User: The target is the molybdopterin synthase sulfur carrier subunit from Pseudomonadota.

Target sequence: MLSLVYFAWVREAIGRDEERIERPAPGTTVAALIAALAARGGAYAEAFGQPDKLRAALDQRFVPLDSPIGEARELAIFPPVTGG

Starting nanobody, numbered sequentially along the chain: QVQLQESGGGLVQPGGSLRLSCAASGFTSGTEADSWVRQAPGEGREWVSSIELKGGIIFYAKSVKGRFTIARDNVKNTLYLLMDSLKSDDTAVYYCAKLSLVRGRFEHSWGQGTQVTVSS

Predicted structure:
Amino acid sequence: MLSLVYFAWVREAIGRDEERIERPAPGTTVAALIAALAARGGAYAEAFGQPDKLRAALDQRFVPLDSPIGEARELAIFPPVTGG
Amino acid sequence: QVQLQESGGGLVQPGGSLRLSCAASGFTSGTEADSWVRQAPGEGREWVSSIELKGGIIFYAKSVKGRFTIARDNVKNTLYLLMDSLKSDDTAVYYCAKLSLVRGRFEHSWGQGTQVTVSS
Repeated sequence: MLSLVYFAWVREAIGRDEERIERPAPGTTVAALIAALAARGGAYAEAFGQPDKLRAALDQRFVPLDSPIGEARELAIFPPVTGG
Repeated sequence: QVQLQESGGGLVQPGGSLRLSCAASGFTSGTEADSWVRQAPGEGREWVSSIELKGGIIFYAKSVKGRFTIARDNVKNTLYLLMDSLKSDDTAVYYCAKLSLVRGRFEHSWGQGTQVTVSS
């Protein structure tokens, strides 16, 4: 299982601060997972609509979106600091 | 521009099965994911299932998991939804959608929908 954790306006838009999903294949990137979530539509499409405006952390380490998820247990998705 | 055409809907008895198809034509480059979404009478849209194209990640809504199967034929550029053990609650218009990344933004393209009616 992989835990998805949402912060800031991402959390507010989606209406939850976390969810658990089946672990994707080890080669799956953060970007691919964000696309899969956005494809759900609704609040996910709104929150993840501009992926280059998102930041990610795997097990509390910041990573580029093209990074593989690998063996990480947690993926955090959030906006840039001081969104402004 | 991509154009999406759903087919395969119809009237079926509870416990029955249907296969929905969604044929895509036109410009489809940049596609990131395909999905099925449904809308029952008088209700909002409910996400059903998605498949992300690069990694092959598949998700199902809890209400359909174990009964529905999403699949894609890359050669025919066609998305399928195999629906088994249908219930009256599955009665809805089913839409396919294609998610593309255009100039840094995700954009959805939608089909016109196909009616599925589960009734005795």

Nothing here is measured; all structures and effects on binding are a model's predictions.

The first step is F106->L, in the nanobody's CDR3. What happens?

Model: It is expected to reduce affinity sharply. Binder F106 rests against target A35, A38, F48, G49 and P51, and shares a backbone hydrogen bond with G49. With leucine, the nanobody cannot be placed reliably, which suggests that a smaller, branched side chain covers this patch poorly. F106 stays.

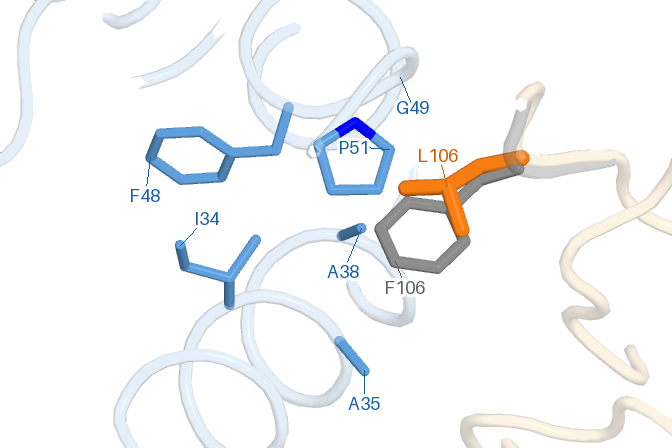
F106->L laid onto the earlier pose, with the old side chain gray, the new one orange and target I34, A35, A38, F48, G49 and P51 blue. Dashes in these pictures mark polar contacts in a single prediction; the text counts only contacts that most of the models share.

User: What about I57->S, in CDR2?

Model: That is expected to hurt. The isoleucine lies on a largely nonpolar surface formed by target P24, T28, A32, L33 and A36. Serine is probably too short and polar to replace it, though its contacts are unknown because the modelled complex is uncertain.

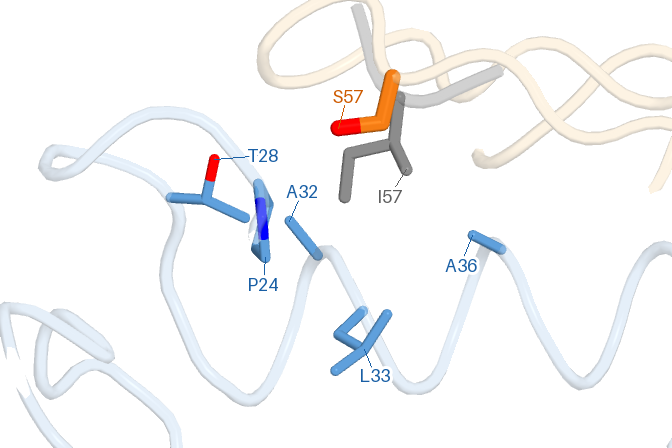
I57->S overlaid on the earlier pose, beside target P24, T28, A32, L33 and A36.

User: And I57->D at the same position?

Model: Affinity is expected to fall steeply. Again, no dependable binding arrangement emerges. Aspartate would bring a negative charge up to target A32, L33 and A36, and the cost of stripping water from it may explain why it fares worse than serine. I57 is retained.

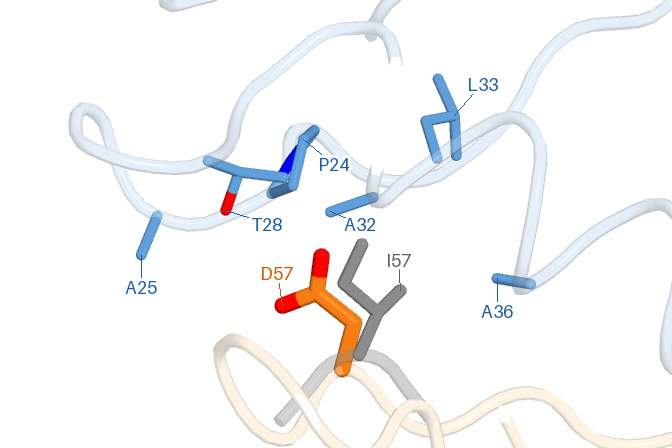
I57->D on the earlier pose, with target P24, A25, T28, A32, L33 and A36.

User: How does F59->N, also in CDR2, fare?

Model: It is expected to reduce affinity, so F59 remains. The ring meets target I21, L33 and A36, all hydrophobic. The asparagine variant has no trustworthy placement; a small amide presumably offers little to those hydrocarbon side chains.

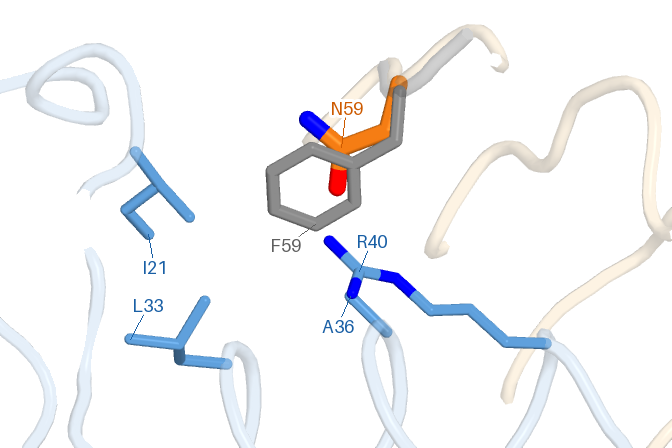
F59->N with target I21, L33, A36 and R40.

User: What does L99->W do in CDR3?

Model: This mutation is expected to hurt badly and is dropped. Binder L99 sits against target A38 and A39, whereas the tryptophan variant's position on the target is unclear. Both side chains are hydrophobic, so the likely problem is bulk: the indole may not fit where leucine does.

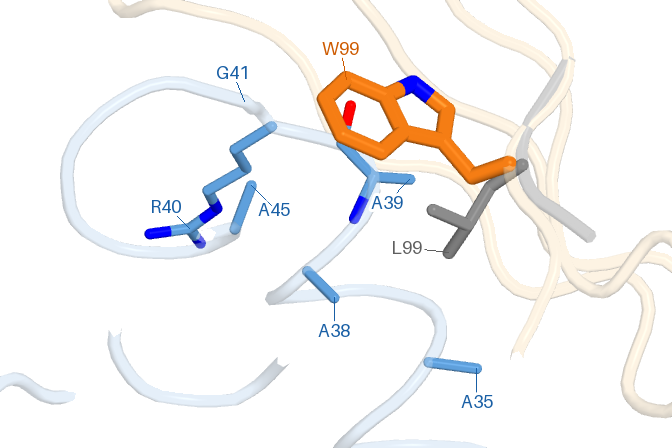
L99->W superimposed on the earlier pose, near target A35, A38, A39, R40, G41 and A45.

User: Suppose G104->H, R105->S and F106->Y come together in CDR3?

Model: Together they are expected to reduce affinity greatly. Beforehand, binder G104 skims target residues G49 to D52, binder R105 leans on target Q50, and binder F106 fills its broad patch. The variant yields no reliable complex. Lost glycine flexibility, a shorter side chain at 105 or the added hydroxyl could each contribute, and none of the mutations is kept.

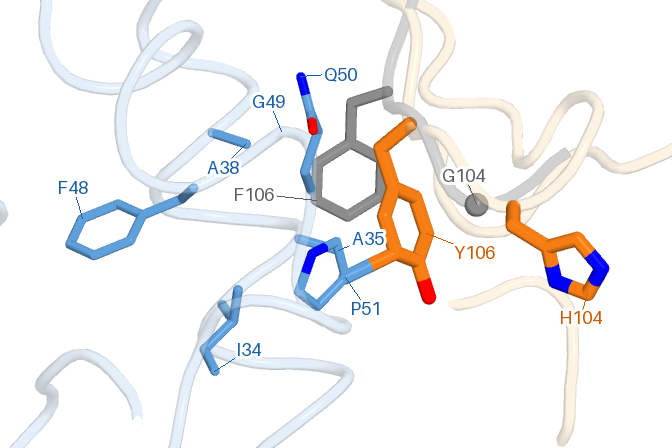
F106->Y and G104->H with target I34, A35, A38, F48, G49, Q50 and P51.

User: What about H108->Y, further along CDR3?

Model: A large loss of affinity is expected, leaving the starting sequence as the best design so far. The histidine only grazes target A38, A39, G41 and A45. Tyrosine may be too long, or its hydroxyl poorly accommodated, but with no credible bound structure that is a guess.

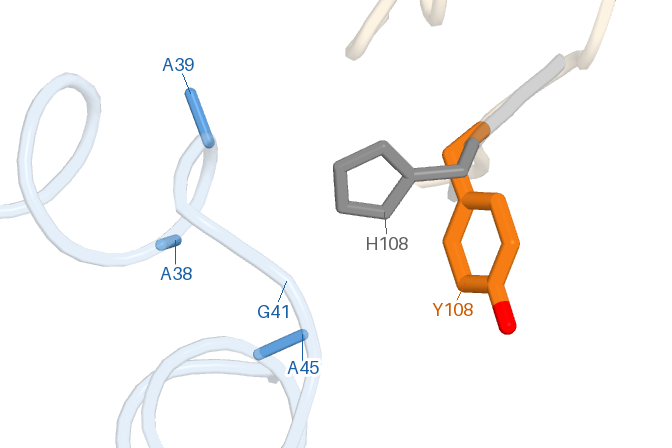
H108->Y placed on the earlier pose, next to target A38, A39, G41 and A45.

User: And G55->Y, in CDR2?

Model: It is expected to enhance affinity greatly, and this becomes the best design so far. Glycine makes no consistent contact, while tyrosine lies against target G27, T28 and A32 and hydrogen-bonds to the G27 backbone. The ring supplies a broad surface where there was no side chain. That apparently outweighs the loss of a salt bridge between binder framework residue K65 and target E22.

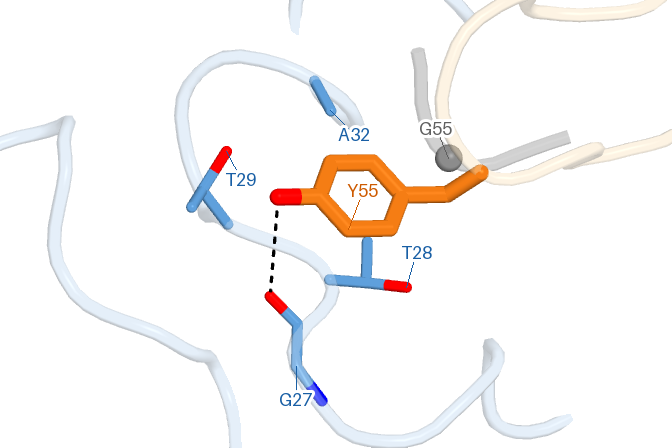
G55->Y with target G27, T28, T29 and A32.

User: From that design, what do Y55->L, F106->Y and H108->F give?

Model: The combination is expected to hurt severely and is discarded. Binder L55 reaches only target T28, without the hydrogen bond. Binder I57 also loses target L33 and A36, and binder F59 loses a contact with target L37, although the K65 salt bridge returns. In CDR3, Y106 keeps the phenylalanine's contacts and F108 settles against target A39, G41 and A45. This points toward a loosened CDR2, without isolating any mutation.

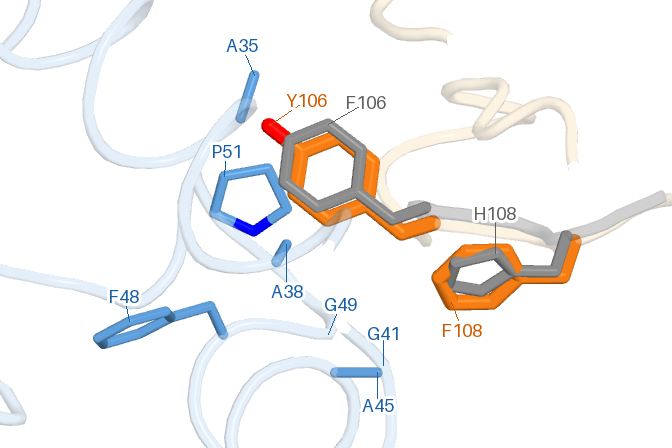
F106->Y and H108->F among target A35, A38, G41, A45, F48, G49 and P51.

User: What if H108->F is made alone?

Model: Then it is expected to help, and it joins Y55 in the best design so far. Histidine's glancing touch becomes steady packing against target A39, G41 and A45, though binder L99 loses a contact with target A35. Alanine and glycine have no polar side chains, so a nonpolar ring plausibly suits them. The contrast with H108->Y suggests that the hydroxyl is unwelcome, although that variant also lacks Y55.

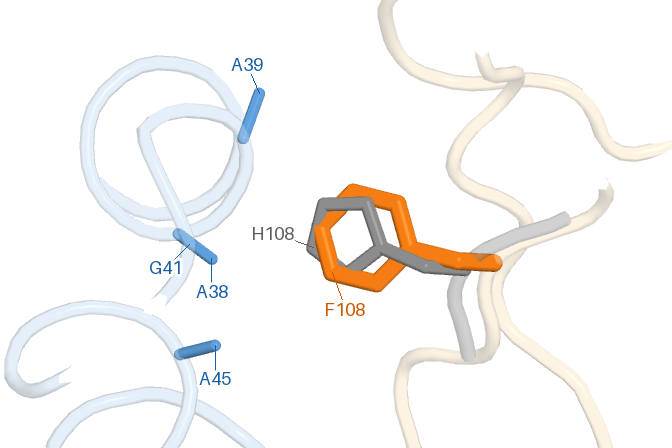
H108->F with target A38, A39, G41 and A45.

User: How do Y55->S, F59->L and G104->I fare as one step?

Model: They are expected to reduce affinity substantially, so none is carried forward. Binder S55 retains only target T28. Binder F59, which in the best design so far spans target I21, L33, A36, L37 and R40, keeps just I21 and A36 as leucine, and binder I57 trades target T28 and A32 for P24. The gains, including binder I104 against target D52 and the K65 salt bridge, seem insufficient to replace the two rings, though the individual effects cannot be separated.

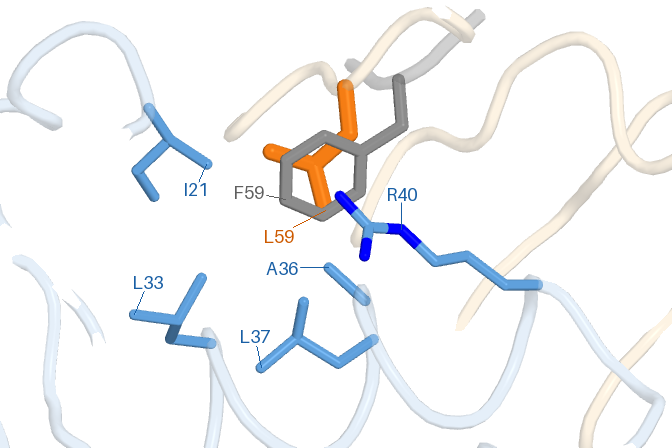
F59->L beside target I21, L33, A36, L37 and R40.

User: What does S100->L do in CDR3?

Model: Predicted affinity is essentially unchanged, so serine stays. Neither side chain engages the target consistently. Binder Y55 picks up target T29 and binder L99 regains target A35, but these additions bring no clear benefit.

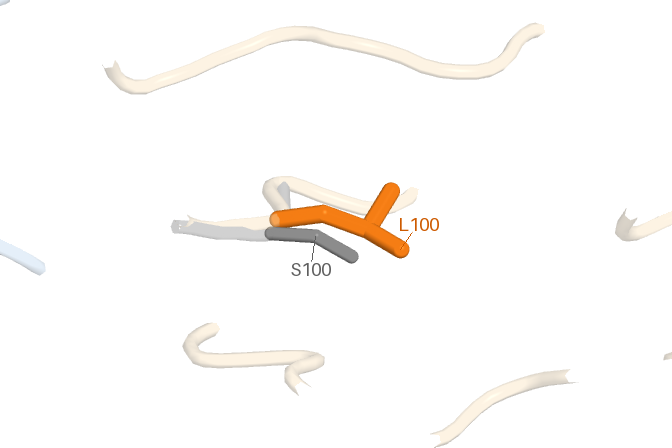
S100->L, with no target residue near enough to draw.

User: What about F59->L, G104->I and F106->P together?

Model: That step is expected to hurt a great deal and is set aside. Binder L59 again reaches only target I21 and A36, and binder I104 merely brushes target Q50. Proline at 106 touches target A45 and G49, giving up the rest of the aromatic ring's patch and the backbone hydrogen bond, consistent with proline's lack of an amide hydrogen. Binder R105 also leaves target Q50, while binder L101 gains target A35 and G49. Removing both phenylalanines is a likely cause.

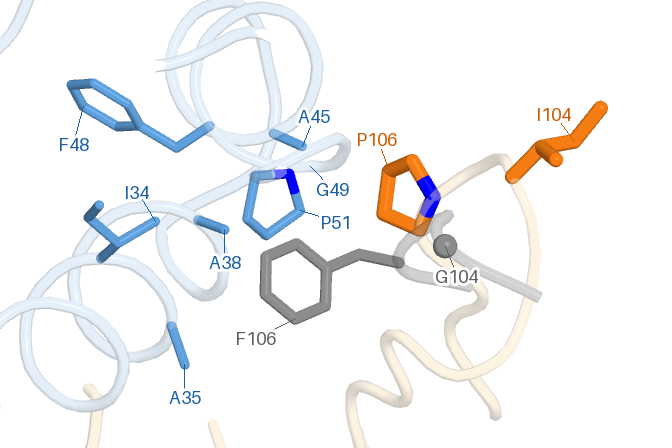
F106->P and G104->I with target I34, A35, A38, A45, F48, G49 and P51.

User: And S100->T, F106->Y and F108->H, all in CDR3?

Model: These are expected to reduce affinity, so the best design so far stands. Binder T100 has no steady partner, binder Y106 keeps the backbone hydrogen bond but loses target F48, and histidine at 108 returns to marginal contact. Undoing the favorable H108->F probably contributes; the tyrosine's share is unresolved.

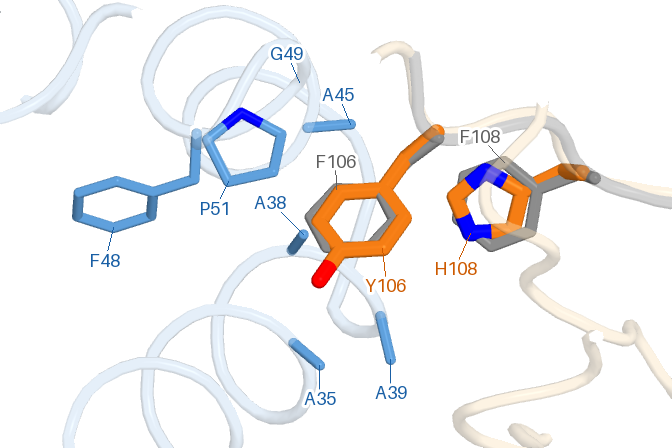
F106->Y and F108->H near target A35, A38, A39, A45, F48, G49 and P51.

User: What happens with E32->R, in the nanobody's CDR1?

Model: It is expected neither to help nor to hurt, and is not adopted. Glutamate and arginine both make only faint contact with target A35. Tolerance of a charge reversal suggests that this peripheral position contributes little.

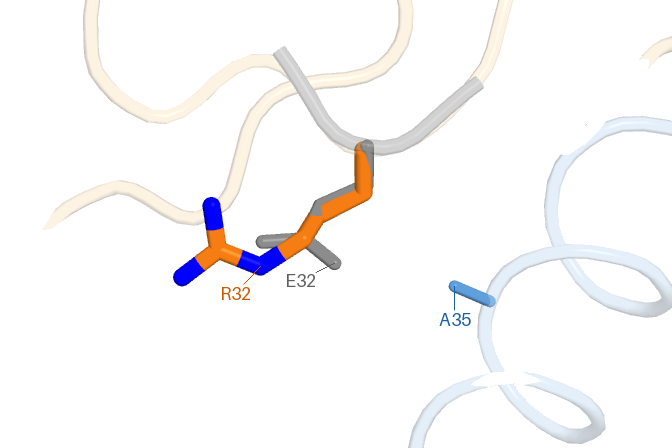
E32->R beside target A35.

User: How about G30->N in CDR1, L53->T in CDR2 and S100->L in CDR3?

Model: This set is expected to enhance affinity, and all three enter the best design so far. None of these positions holds a steady target contact before or after. Binder Y55 gains target T29 and binder L99 gains target A35, but S100->L alone does the same with no clear benefit, so the contacts do not explain the result.

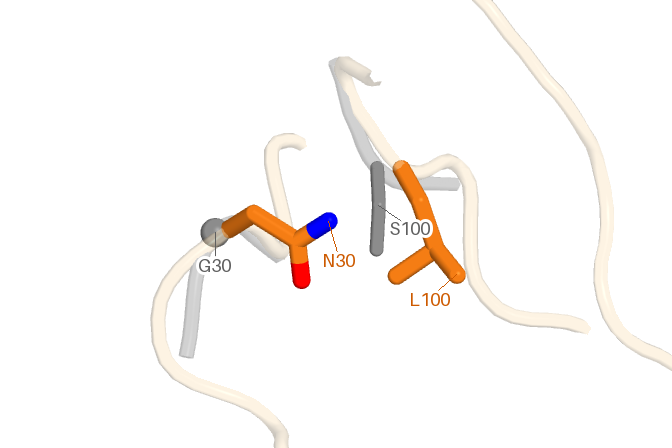
G30->N and S100->L, with no target residue close enough to show.

User: From there, what does F108->Q do in CDR3?

Model: It is expected to hurt, so F108 stays. The ring's packing against target A39, G41 and A45 dwindles to a light touch on A39. A flexible, polar amide seems a poor substitute for a flat hydrophobic face.

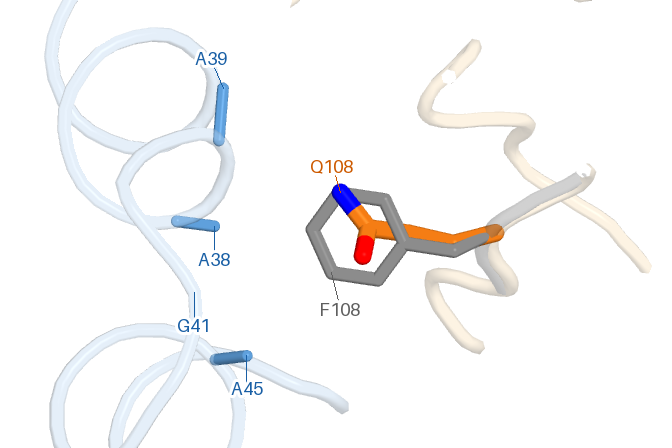
F108->Q with target A38, A39, G41 and A45.

User: Which design ranks best overall?

Model: The one carrying G30->N, L53->T, G55->Y, S100->L and H108->F. It is predicted to bind far better than the start, and its interface is modelled with confidence.

Its sequence: QVQLQESGGGLVQPGGSLRLSCAASGFTSNTEADSWVRQAPGEGREWVSSIETKYGIIFYAKSVKGRFTIARDNVKNTLYLLMDSLKSDDTAVYYCAKLLLVRGRFEFSWGQGTQVTVSS

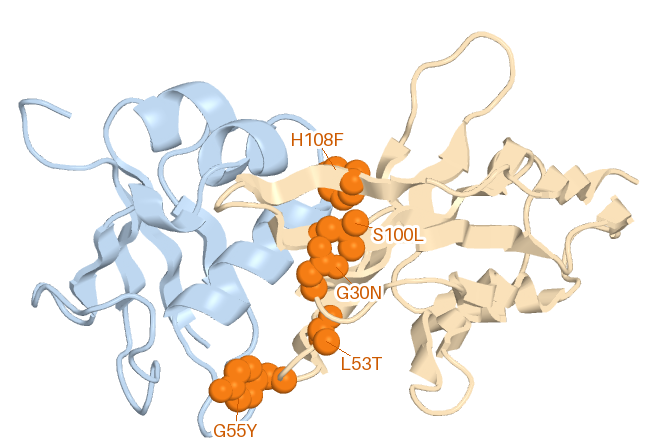
The whole final complex, with the target pale blue, the binder pale orange and side chains that differ from the start as orange spheres.

User: What does this target want from a binder?

Model: The predictions favor well-fitted hydrophobic side chains along the target's alanine-rich helix, A32 to R40, and its flanking loops. In binder CDR2, that means tyrosine at 55 for packing and a hydrogen bond to target G27, isoleucine at 57 and phenylalanine at 59. In CDR3, it means a moderately sized leucine at 99 and phenylalanines at 106 and 108, with the backbone bond from 106 to target G49 preserved. Binder S35 and S50 also hydrogen-bond to the backbone of target A39, and binder W47 meets target R40, though no step varies them.

The predictions disfavor small polar or charged replacements at binder 57, asparagine at 59, tryptophan at 99, leucine at 106, and histidine, glutamine or tyrosine at 108. Smaller residues at 55 and proline or tyrosine at 106 also look unfavorable, but apart from glycine at 55 they appear only in combined steps. Keeping the close nonpolar fit appears to matter more than keeping the salt bridge from binder K65 to target E22.